# Supplementary Note: Substitutions at a minibinder interface on a thioredoxin-like protein

R140 is an arginine on a helix of the target, and in the starting model it was held by two acids of the binder, E17 and D21. The target is a thiol-disulfide isomerase or thioredoxin from Lentibacillus, possibly a single domain of it. Around R140 lie R135, R139, K143 and T136 on helices, the strand residues R123, R125 and H126 to S129, and the loop residues L3, R4 and H131 to G133.

Target sequence: MKLRDQMPGLEGATDWLNSKPLSKTNWIGEVPVLVYFWSVSCETCKNAIPKLNQLYNSYDGRLAMIAVHMPRTQGDYERAEVRRSAEAHHISQPILIDNDHQLTSRFKTRYVPAFYLFDQDGRLRHKHSGHGGIRTLERRISKIITEIN

Starting binder sequence: MSKKNKLKREDLEDIAEMLEDMEAMIDEGEDESLKQYAEQLKDAAKGDEEIYSKAKKIVKIAKNPPLTDKDKKEIRKILKEIVEILKERMKQ

Modelled complex:
Amino acid sequence: MKLRDQMPGLEGATDWLNSKPLSKTNWIGEVPVLVYFWSVSCETCKNAIPKLNQLYNSYDGRLAMIAVHMPRTQGDYERAEVRRSAEAHHISQPILIDNDHQLTSRFKTRYVPAFYLFDQDGRLRHKHSGHGGIRTLERRISKIITEIN
Amino acid sequence: MSKKNKLKREDLEDIAEMLEDMEAMIDEGEDESLKQYAEQLKDAAKGDEEIYSKAKKIVKIAKNPPLTDKDKKEIRKILKEIVEILKERMKQ
């Protein structure tokens, strides 16, 4: 996925938690969107989630956020385990369960955690995966929100 | 000449933002993020042979974290060179 590419579609989710099924048309023309990929088996992902929750709450609807669960191990496919882990880590954002790896394939995600930041027109402005990079993500979010205003 | 630079103004602005982020990553000791950004810079620069060549040098230096002070100094020098190229391209 290259900068300025359009946000991929959200079709083909196995299930949704914390939300009804959503489409990208819910946000295009309105707000920037952060899509992040995580797994219940990923400790690095879980270590990042408190900051992601803080960002989600602090922007109070000016930033949409979607947590895409990407299974890596056999246990990751269990919907009940995803729900339990999400509750334990206080994830209130919409959660898309991607057991068939459809979003994983469209986003071309290879590692978790992975972060994809789209502006209000649905164009990719920043991507990053793996440990670190949260300060840069925060700065990019702030810049994009400032551009809208 | 214009044939060497197929990048739109928007693309040049994206590269400029990436250079700022990479400077911050050096300051913060984010060597793994810097490695990843160097690859993204190289991909973003493919339409400009001069910027692309310099981005490839950064990728080579940043390949094996952790980075030494010598590595960081050399990367900062190359980032400054790219900034000067961007200024010339944006005059068009």

The binder is a 92-residue minibinder. In its starting model, helix 1 placed E10 and D14 at R4, E17 and D21 at R140, E20 at K143 and M25 on T136. Helix 2 placed S33 at G133, Q36 at S129, Y37 at H126 and Q40 at K127. All structures here are computed models, and whether a change helped or hurt binding was likewise predicted by computation, never tested by measurement. Each candidate was compared with the reference, meaning the best design up to that point.

## E10->D, E28->D and S33->K

Carrying E10->D, E28->D and S33->K, the binder was predicted to interact far more weakly with the target than the reference did, so the reference stood. On helix 1, E10 had paired with R4 and R123 of the target; D10 only packed against R4. D28, like E28, made slight contact with R135. On helix 2, K33 replaced one hydrogen bond to the G133 backbone with bonds to the backbones of S129 and H131. The shorter acid at position 10 may have cost charge pairing, but the three substitutions were not separated.

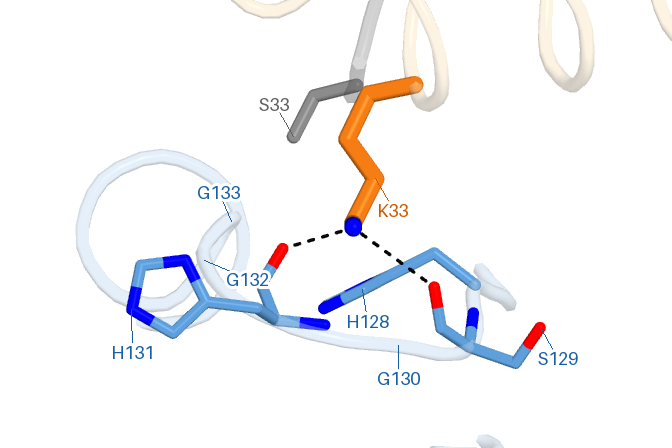
Close-up of S33->K near target residues H128 to G133, with the old side chain in gray, the new one in orange and the target in blue. Here and below, any dashes link polar atoms that lie close in one sampled model; the discussion ignores those that don't recur across predictions.

## D21->R

In a word, D21->R was predicted to be far worse, and it was not adopted. D21, on helix 1, had packed against T136 and formed a salt bridge with R140. The model gave no reliable placement for R21. The likely reason is charge: an arginine here would face a target surface already rich in arginine.

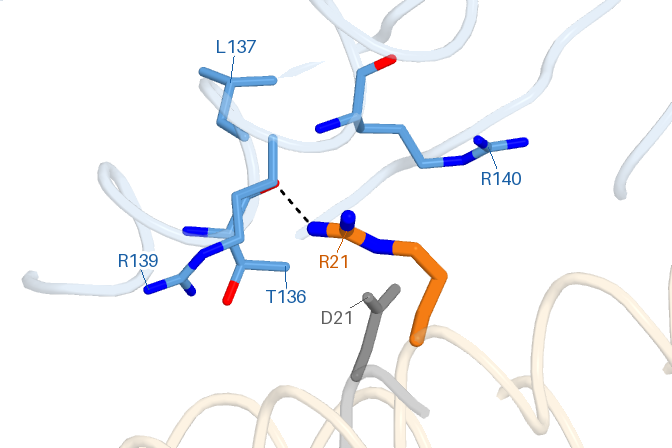
Close-up of D21->R with target residues T136, L137, R139 and R140.

## Y37->K

Benchmarked against the reference, the Y37->K candidate was predicted to rank higher for binding, and it became the new reference. Y37, on helix 2, had packed against H126 and hydrogen-bonded to it. K37 kept the hydrogen bond without the packing, while E20 of the binder gained a salt bridge with R140. That added pairing may have contributed, though the contacts at position 37 do not themselves explain the gain.

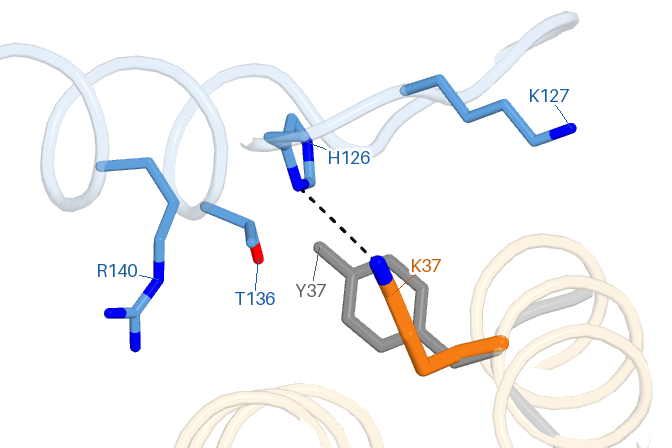
Close-up of Y37->K with target residues H126, K127, T136 and R140.

## M25->Q, E28->D and S33->H

The verdict on M25->Q, E28->D and S33->H was reduced predicted binding, and the reference was kept. M25, near the end of helix 1, had packed on T136, which Q25 only grazed. D28 exchanged a salt bridge with R139 for one with R135. H33 gained packing on H128, G132 and G133 and hydrogen bonds to the backbones of H131 and G133, while Q36 lost its packing on H128. Loss of nonpolar contact at position 25 is one possible cause, but the combination does not isolate it.

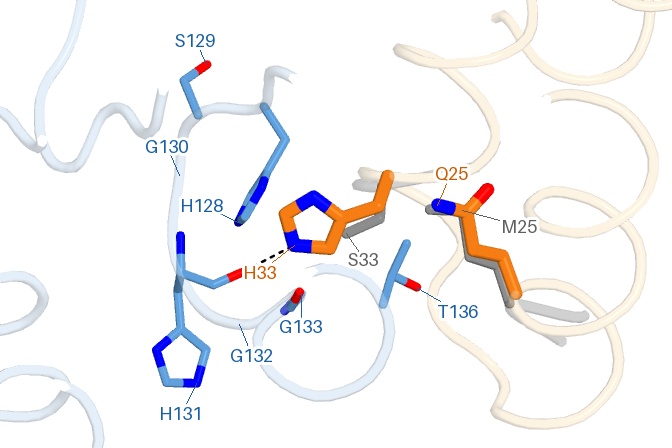
Close-up of S33->H and M25->Q with target residues H128 to G133 and T136.

## E28->D

Carrying E28->D alone, the binder was predicted to form a weaker interaction than the reference, which therefore remained in place. E28, on helix 1, had packed on R135 and bridged to R139. D28 formed a salt bridge with R135 instead. Charge was preserved, so the shorter side chain, with less packing, is the likelier source of the loss.

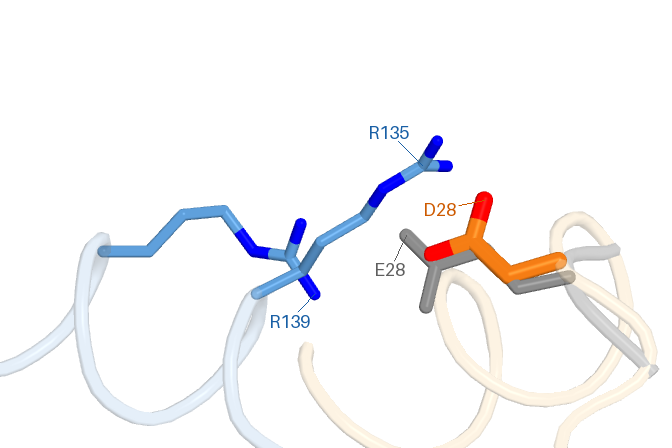
Close-up of E28->D with target residues R135 and R139.

## E28->Q

In a word, E28->Q was predicted to be far worse, and it was not carried forward. Q28 is close to glutamate in size but uncharged, and it made only slight contact with R135 and R139. A new hydrogen bond from Q36 to S129 did not offset this. The probable cause is the missing negative charge between two arginines.

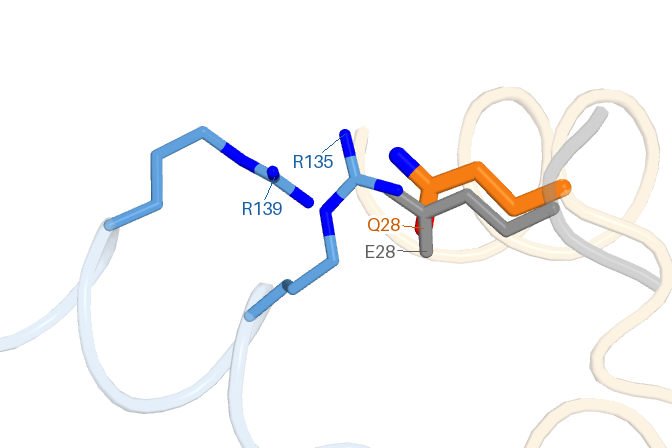
Close-up of E28->Q with target residues R135 and R139.

## D21->F

Benchmarked against the reference, the D21->F candidate was predicted to rank lower for binding, and D21 was retained. F21 packed on H126, H128 and T136, a broader contact than the aspartate had made, but the salt bridge with R140 was gone. Packing by M25, E28 and Q36 was also lost. Aromatic contact apparently did not compensate for the lost acid.

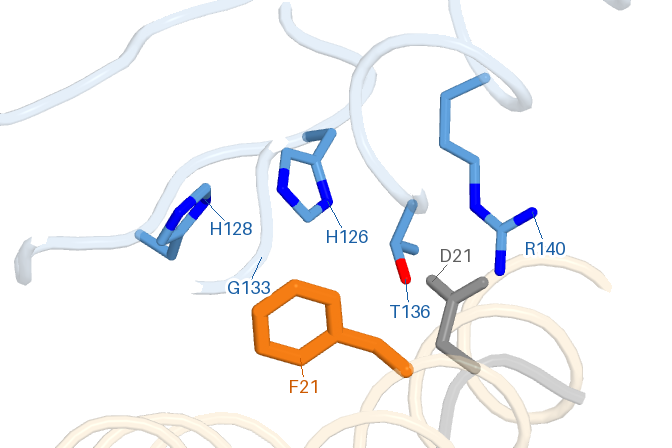
Close-up of D21->F with target residues H126, H128, G133, T136 and R140.

## E10->W

The verdict on E10->W was reduced predicted binding, and the reference did not change. E10 had packed on R4 and formed salt bridges with R4 and R123. W10 had only a light touch on R4, and Q36, on the other helix, lost its packing on H128. A large neutral ring could not replace the charge pairing, which plausibly accounts for the loss.

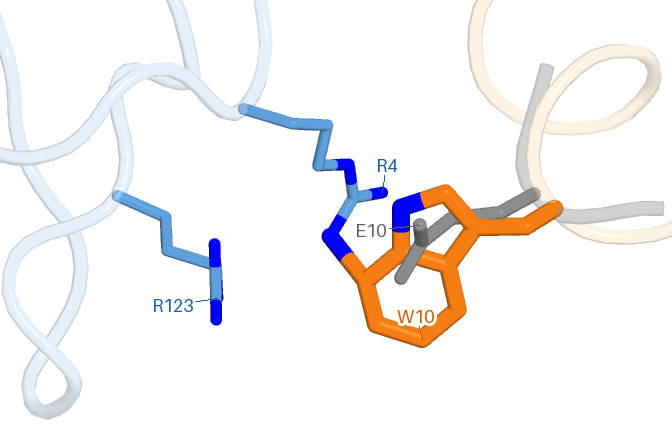
Close-up of E10->W with target residues R4 and R123.

## E17->F, M18->K and Q40->R

Carrying E17->F, M18->K and Q40->R, the binder was predicted to interact far more weakly than the reference, which was kept. E17 had bridged to R125, R140 and K143, M18 had packed on L3, and Q40 had bonded to the K127 backbone. None of the three new side chains was placed reliably. Together they removed one acid and added two bases facing a basic surface, a likely though unseparated cause.

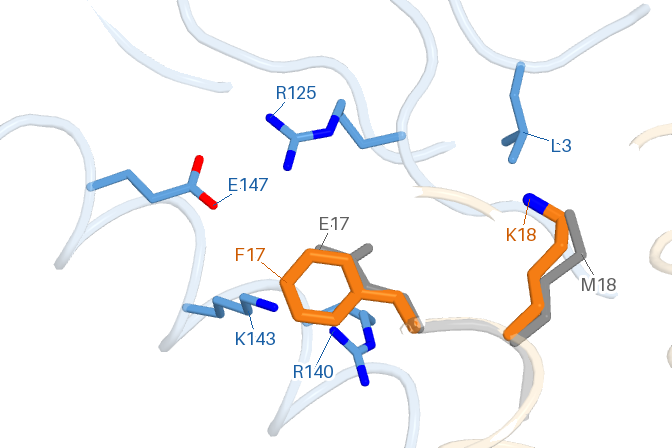
Close-up of E17->F and M18->K laid onto the earlier design's pose, with target residues L3, R125, R140, K143 and E147.

## E30->Y

In a word, E30->Y was predicted to be far worse, and it was set aside. E30, in the loop between the helices, had made slight contact with G132 and G133. Y30 packed on G132, while Q36 lost its packing on H128. The local contact improved, so the contacts do not really explain so large a loss; the bulk of the ring may have been poorly tolerated.

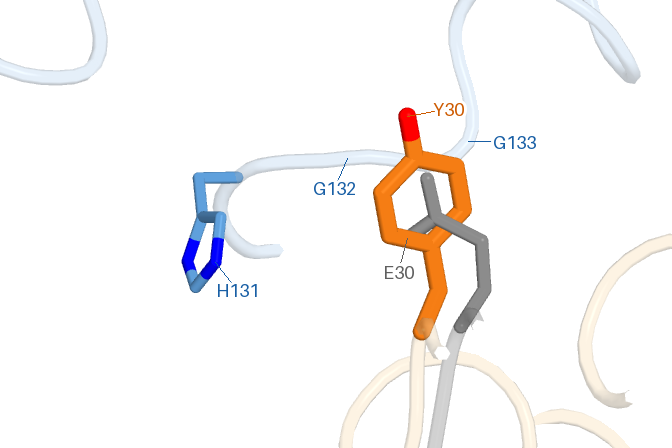
Close-up of E30->Y with target residues H131, G132 and G133.

## E20->K, E30->V and Q40->M

Benchmarked against the reference, the candidate with E20->K, E30->V and Q40->M was predicted to rank higher for binding, and all three substitutions entered the new reference. K20 packed on R139 despite their like charges, V30 packed on H131 and G132, and M40 packed on L3 and K127 but gave up its bond to the K127 backbone. E17 moved its pairing from R125 and R140 to R139. The added nonpolar contact may have helped, but no single substitution can be credited.

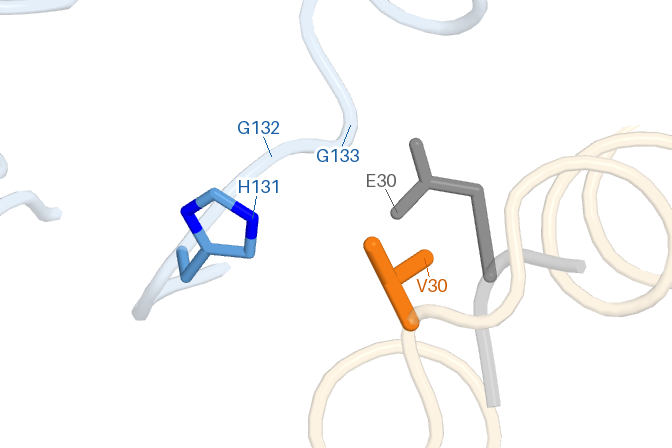
Close-up of E30->V with target residues H131, G132 and G133.

## E10->R, E17->D and E28->M

The verdict on E10->R, E17->D and E28->M was strongly reduced predicted binding, so the reference stood. The binder also settled in a different pose. There, R10 lay near K51 and R135 of the target and bridged to E138, D17 contacted H131, and M28 packed on Y111. Removing two acids from a surface meeting a basic target probably disfavored the original arrangement, though the shares are unknown.

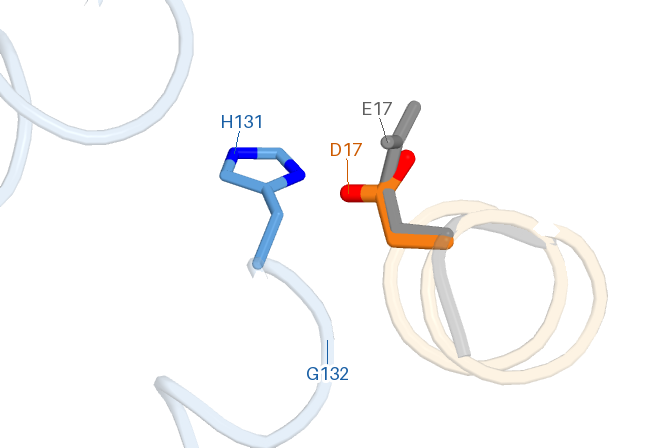
Close-up of E17->D with the old binder laid onto the new pose, showing target residues H131 and G132.

## E10->D, Q36->T and K37->R

Carrying E10->D, Q36->T and K37->R, the binder was predicted to interact far more weakly than the reference, which was unchanged. Q36 had hydrogen-bonded to S129 and its backbone, K37 to H126, and E10 had bridged to R4. No replacement was placed reliably. Charge was conserved at positions 10 and 37, so the smaller side chains at 10 and 36 are suspects, but the combination leaves this open.

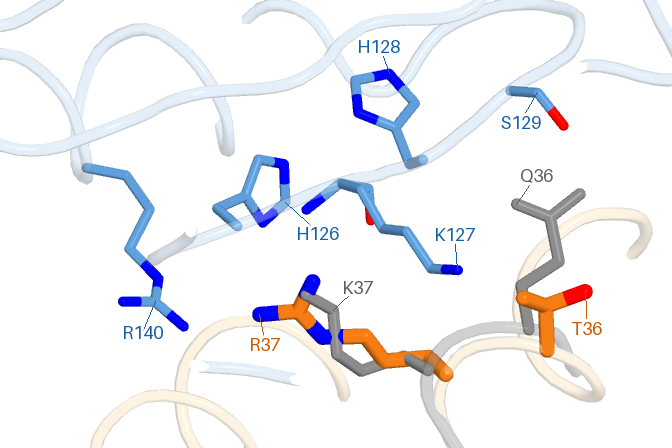
Close-up of K37->R and Q36->T laid onto the earlier design's pose, with target residues H126 to S129 and R140.

## K20->E

In a word, K20->E was predicted to be far worse, and K20 was retained. E20 formed a salt bridge with K143, whereas K20 had packed on R139 against like charge. Meanwhile E17 lost its salt bridge and backbone hydrogen bond with R139, turned to R140, and came near the target's acidic E147. The gain of a local salt bridge did not predict the outcome; the altered pairing of E17 may explain part of it.

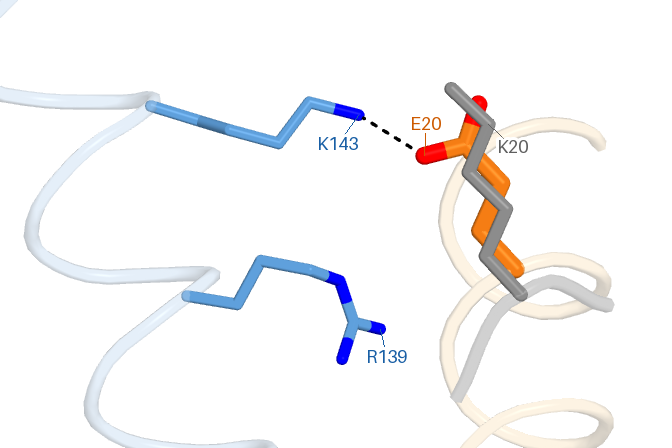
Close-up of K20->E with target residues R139 and K143.

## D27->E, V30->D and M40->Q

Benchmarked against the reference, the candidate with D27->E, V30->D and M40->Q was predicted to rank higher for binding, and all three substitutions were carried forward. E27 had no steady target contact, as before. D30 exchanged packing on H131 and G132 for a hydrogen bond to the G133 backbone, and Q40 restored the bond to the K127 backbone. E28 gained a salt bridge with R135, and M25 packed on T136. Recovered polar contacts are a plausible reason, shared among the three.

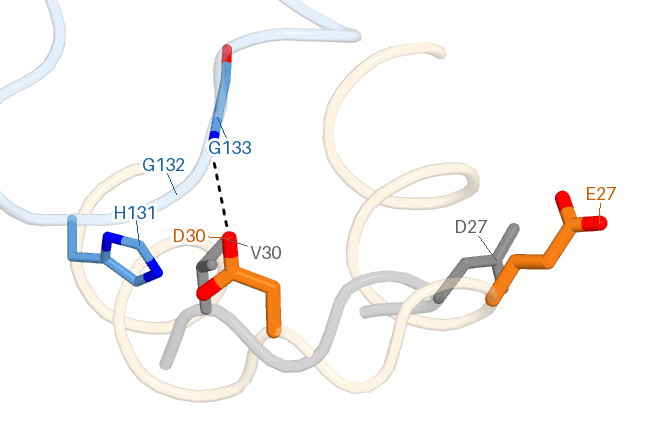
Close-up of V30->D and D27->E with target residues H131, G132 and G133.

## A24->V, E28->D and D43->E

The verdict on A24->V, E28->D and D43->E was essentially unchanged predicted binding, and the reference was kept. V24 packed on R135, D28 retained its salt bridge with R135, and E43 only brushed K2. E27 gained a salt bridge with R135. These additions may have balanced any cost of the shorter acid at position 28, which had been unfavorable alone in an earlier background.

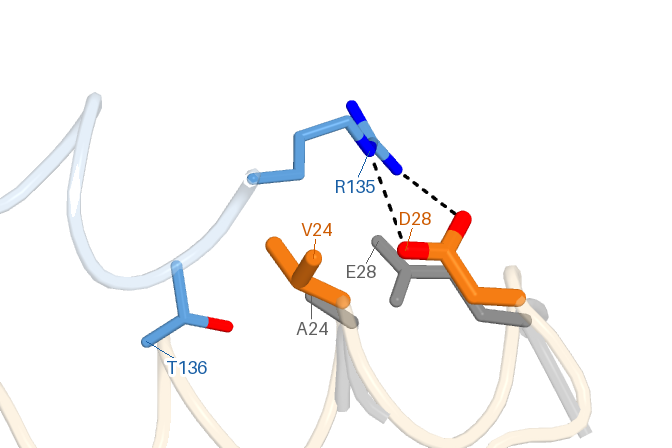
Close-up of E28->D and A24->V with target residues R135 and T136.

## E10->S, E17->K and Q36->L

Carrying E10->S, E17->K and Q36->L, the binder was predicted to interact far more weakly than the reference, which stood as the final design. E10 had bridged to R4 and R123, E17 to R139 and K143, and Q36 had bonded to the S129 backbone. None of the new residues was placed reliably. Loss of two acids, one replaced by a base, is the likeliest cause, although Q36->L may have added to it.

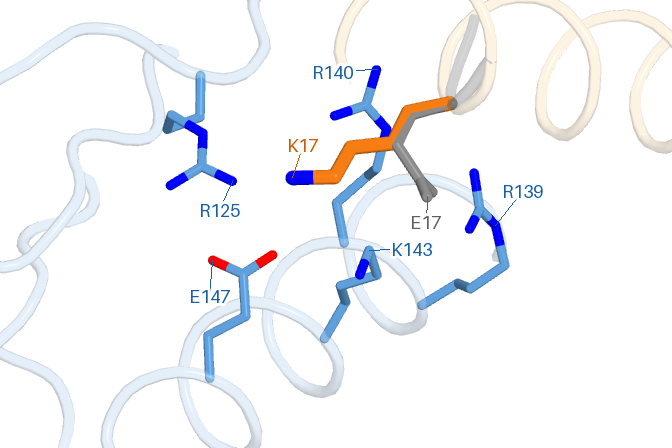
Close-up of E17->K laid onto the earlier design's pose, with target residues R125, R139, R140, K143 and E147.

## Final design

The best design overall carried E20->K, D27->E, E30->D and Y37->K relative to the start, with Q40 restored. It was predicted to bind far better than the starting design, and its modelled interface was confident.

Final binder sequence: MSKKNKLKREDLEDIAEMLKDMEAMIEEGDDESLKQKAEQLKDAAKGDEEIYSKAKKIVKIAKNPPLTDKDKKEIRKILKEIVEILKERMKQ

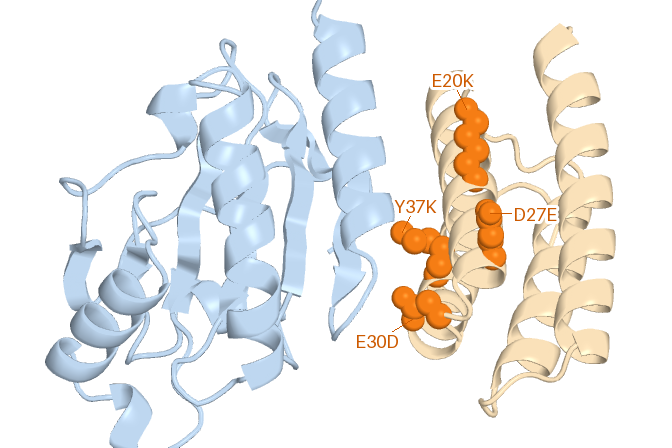
The whole final complex, with the target in pale blue, the binder in pale orange and the side chains that differ from the start as orange spheres.

## What this target wants from a binder

The predictions favor an acidic helix 1 against the target's arginines and lysines. D21 is the best supported: both arginine and phenylalanine lowered predicted binding on their own. Glutamate is favored at position 10, where tryptophan alone was worse and aspartate, arginine and serine appeared only in losing combinations. Every replacement of E17 also lost, but always in company. At position 28 an acid is favored over neutral glutamine, and glutamate over aspartate, although aspartate was tolerated in one combination.

Not every position facing this basic surface favors an acid. Lysine was preferred to glutamate at position 20 in the later background, and to tyrosine at position 37. M18 and M25 supply nonpolar contact with L3 and T136, with only combined evidence for keeping them.

On helix 2, the predictions favor polar side chains that reach the strand backbone: Q36 at S129 and Q40 at K127. Methionine at position 40 was accepted in one improved combination, so that preference is softer. In the loop, aspartate at position 30 bonds to the G133 backbone, and tyrosine is best avoided. The main things to avoid are bases at positions 17 and 21, and trading charge pairing for aromatic bulk at positions 10 and 21.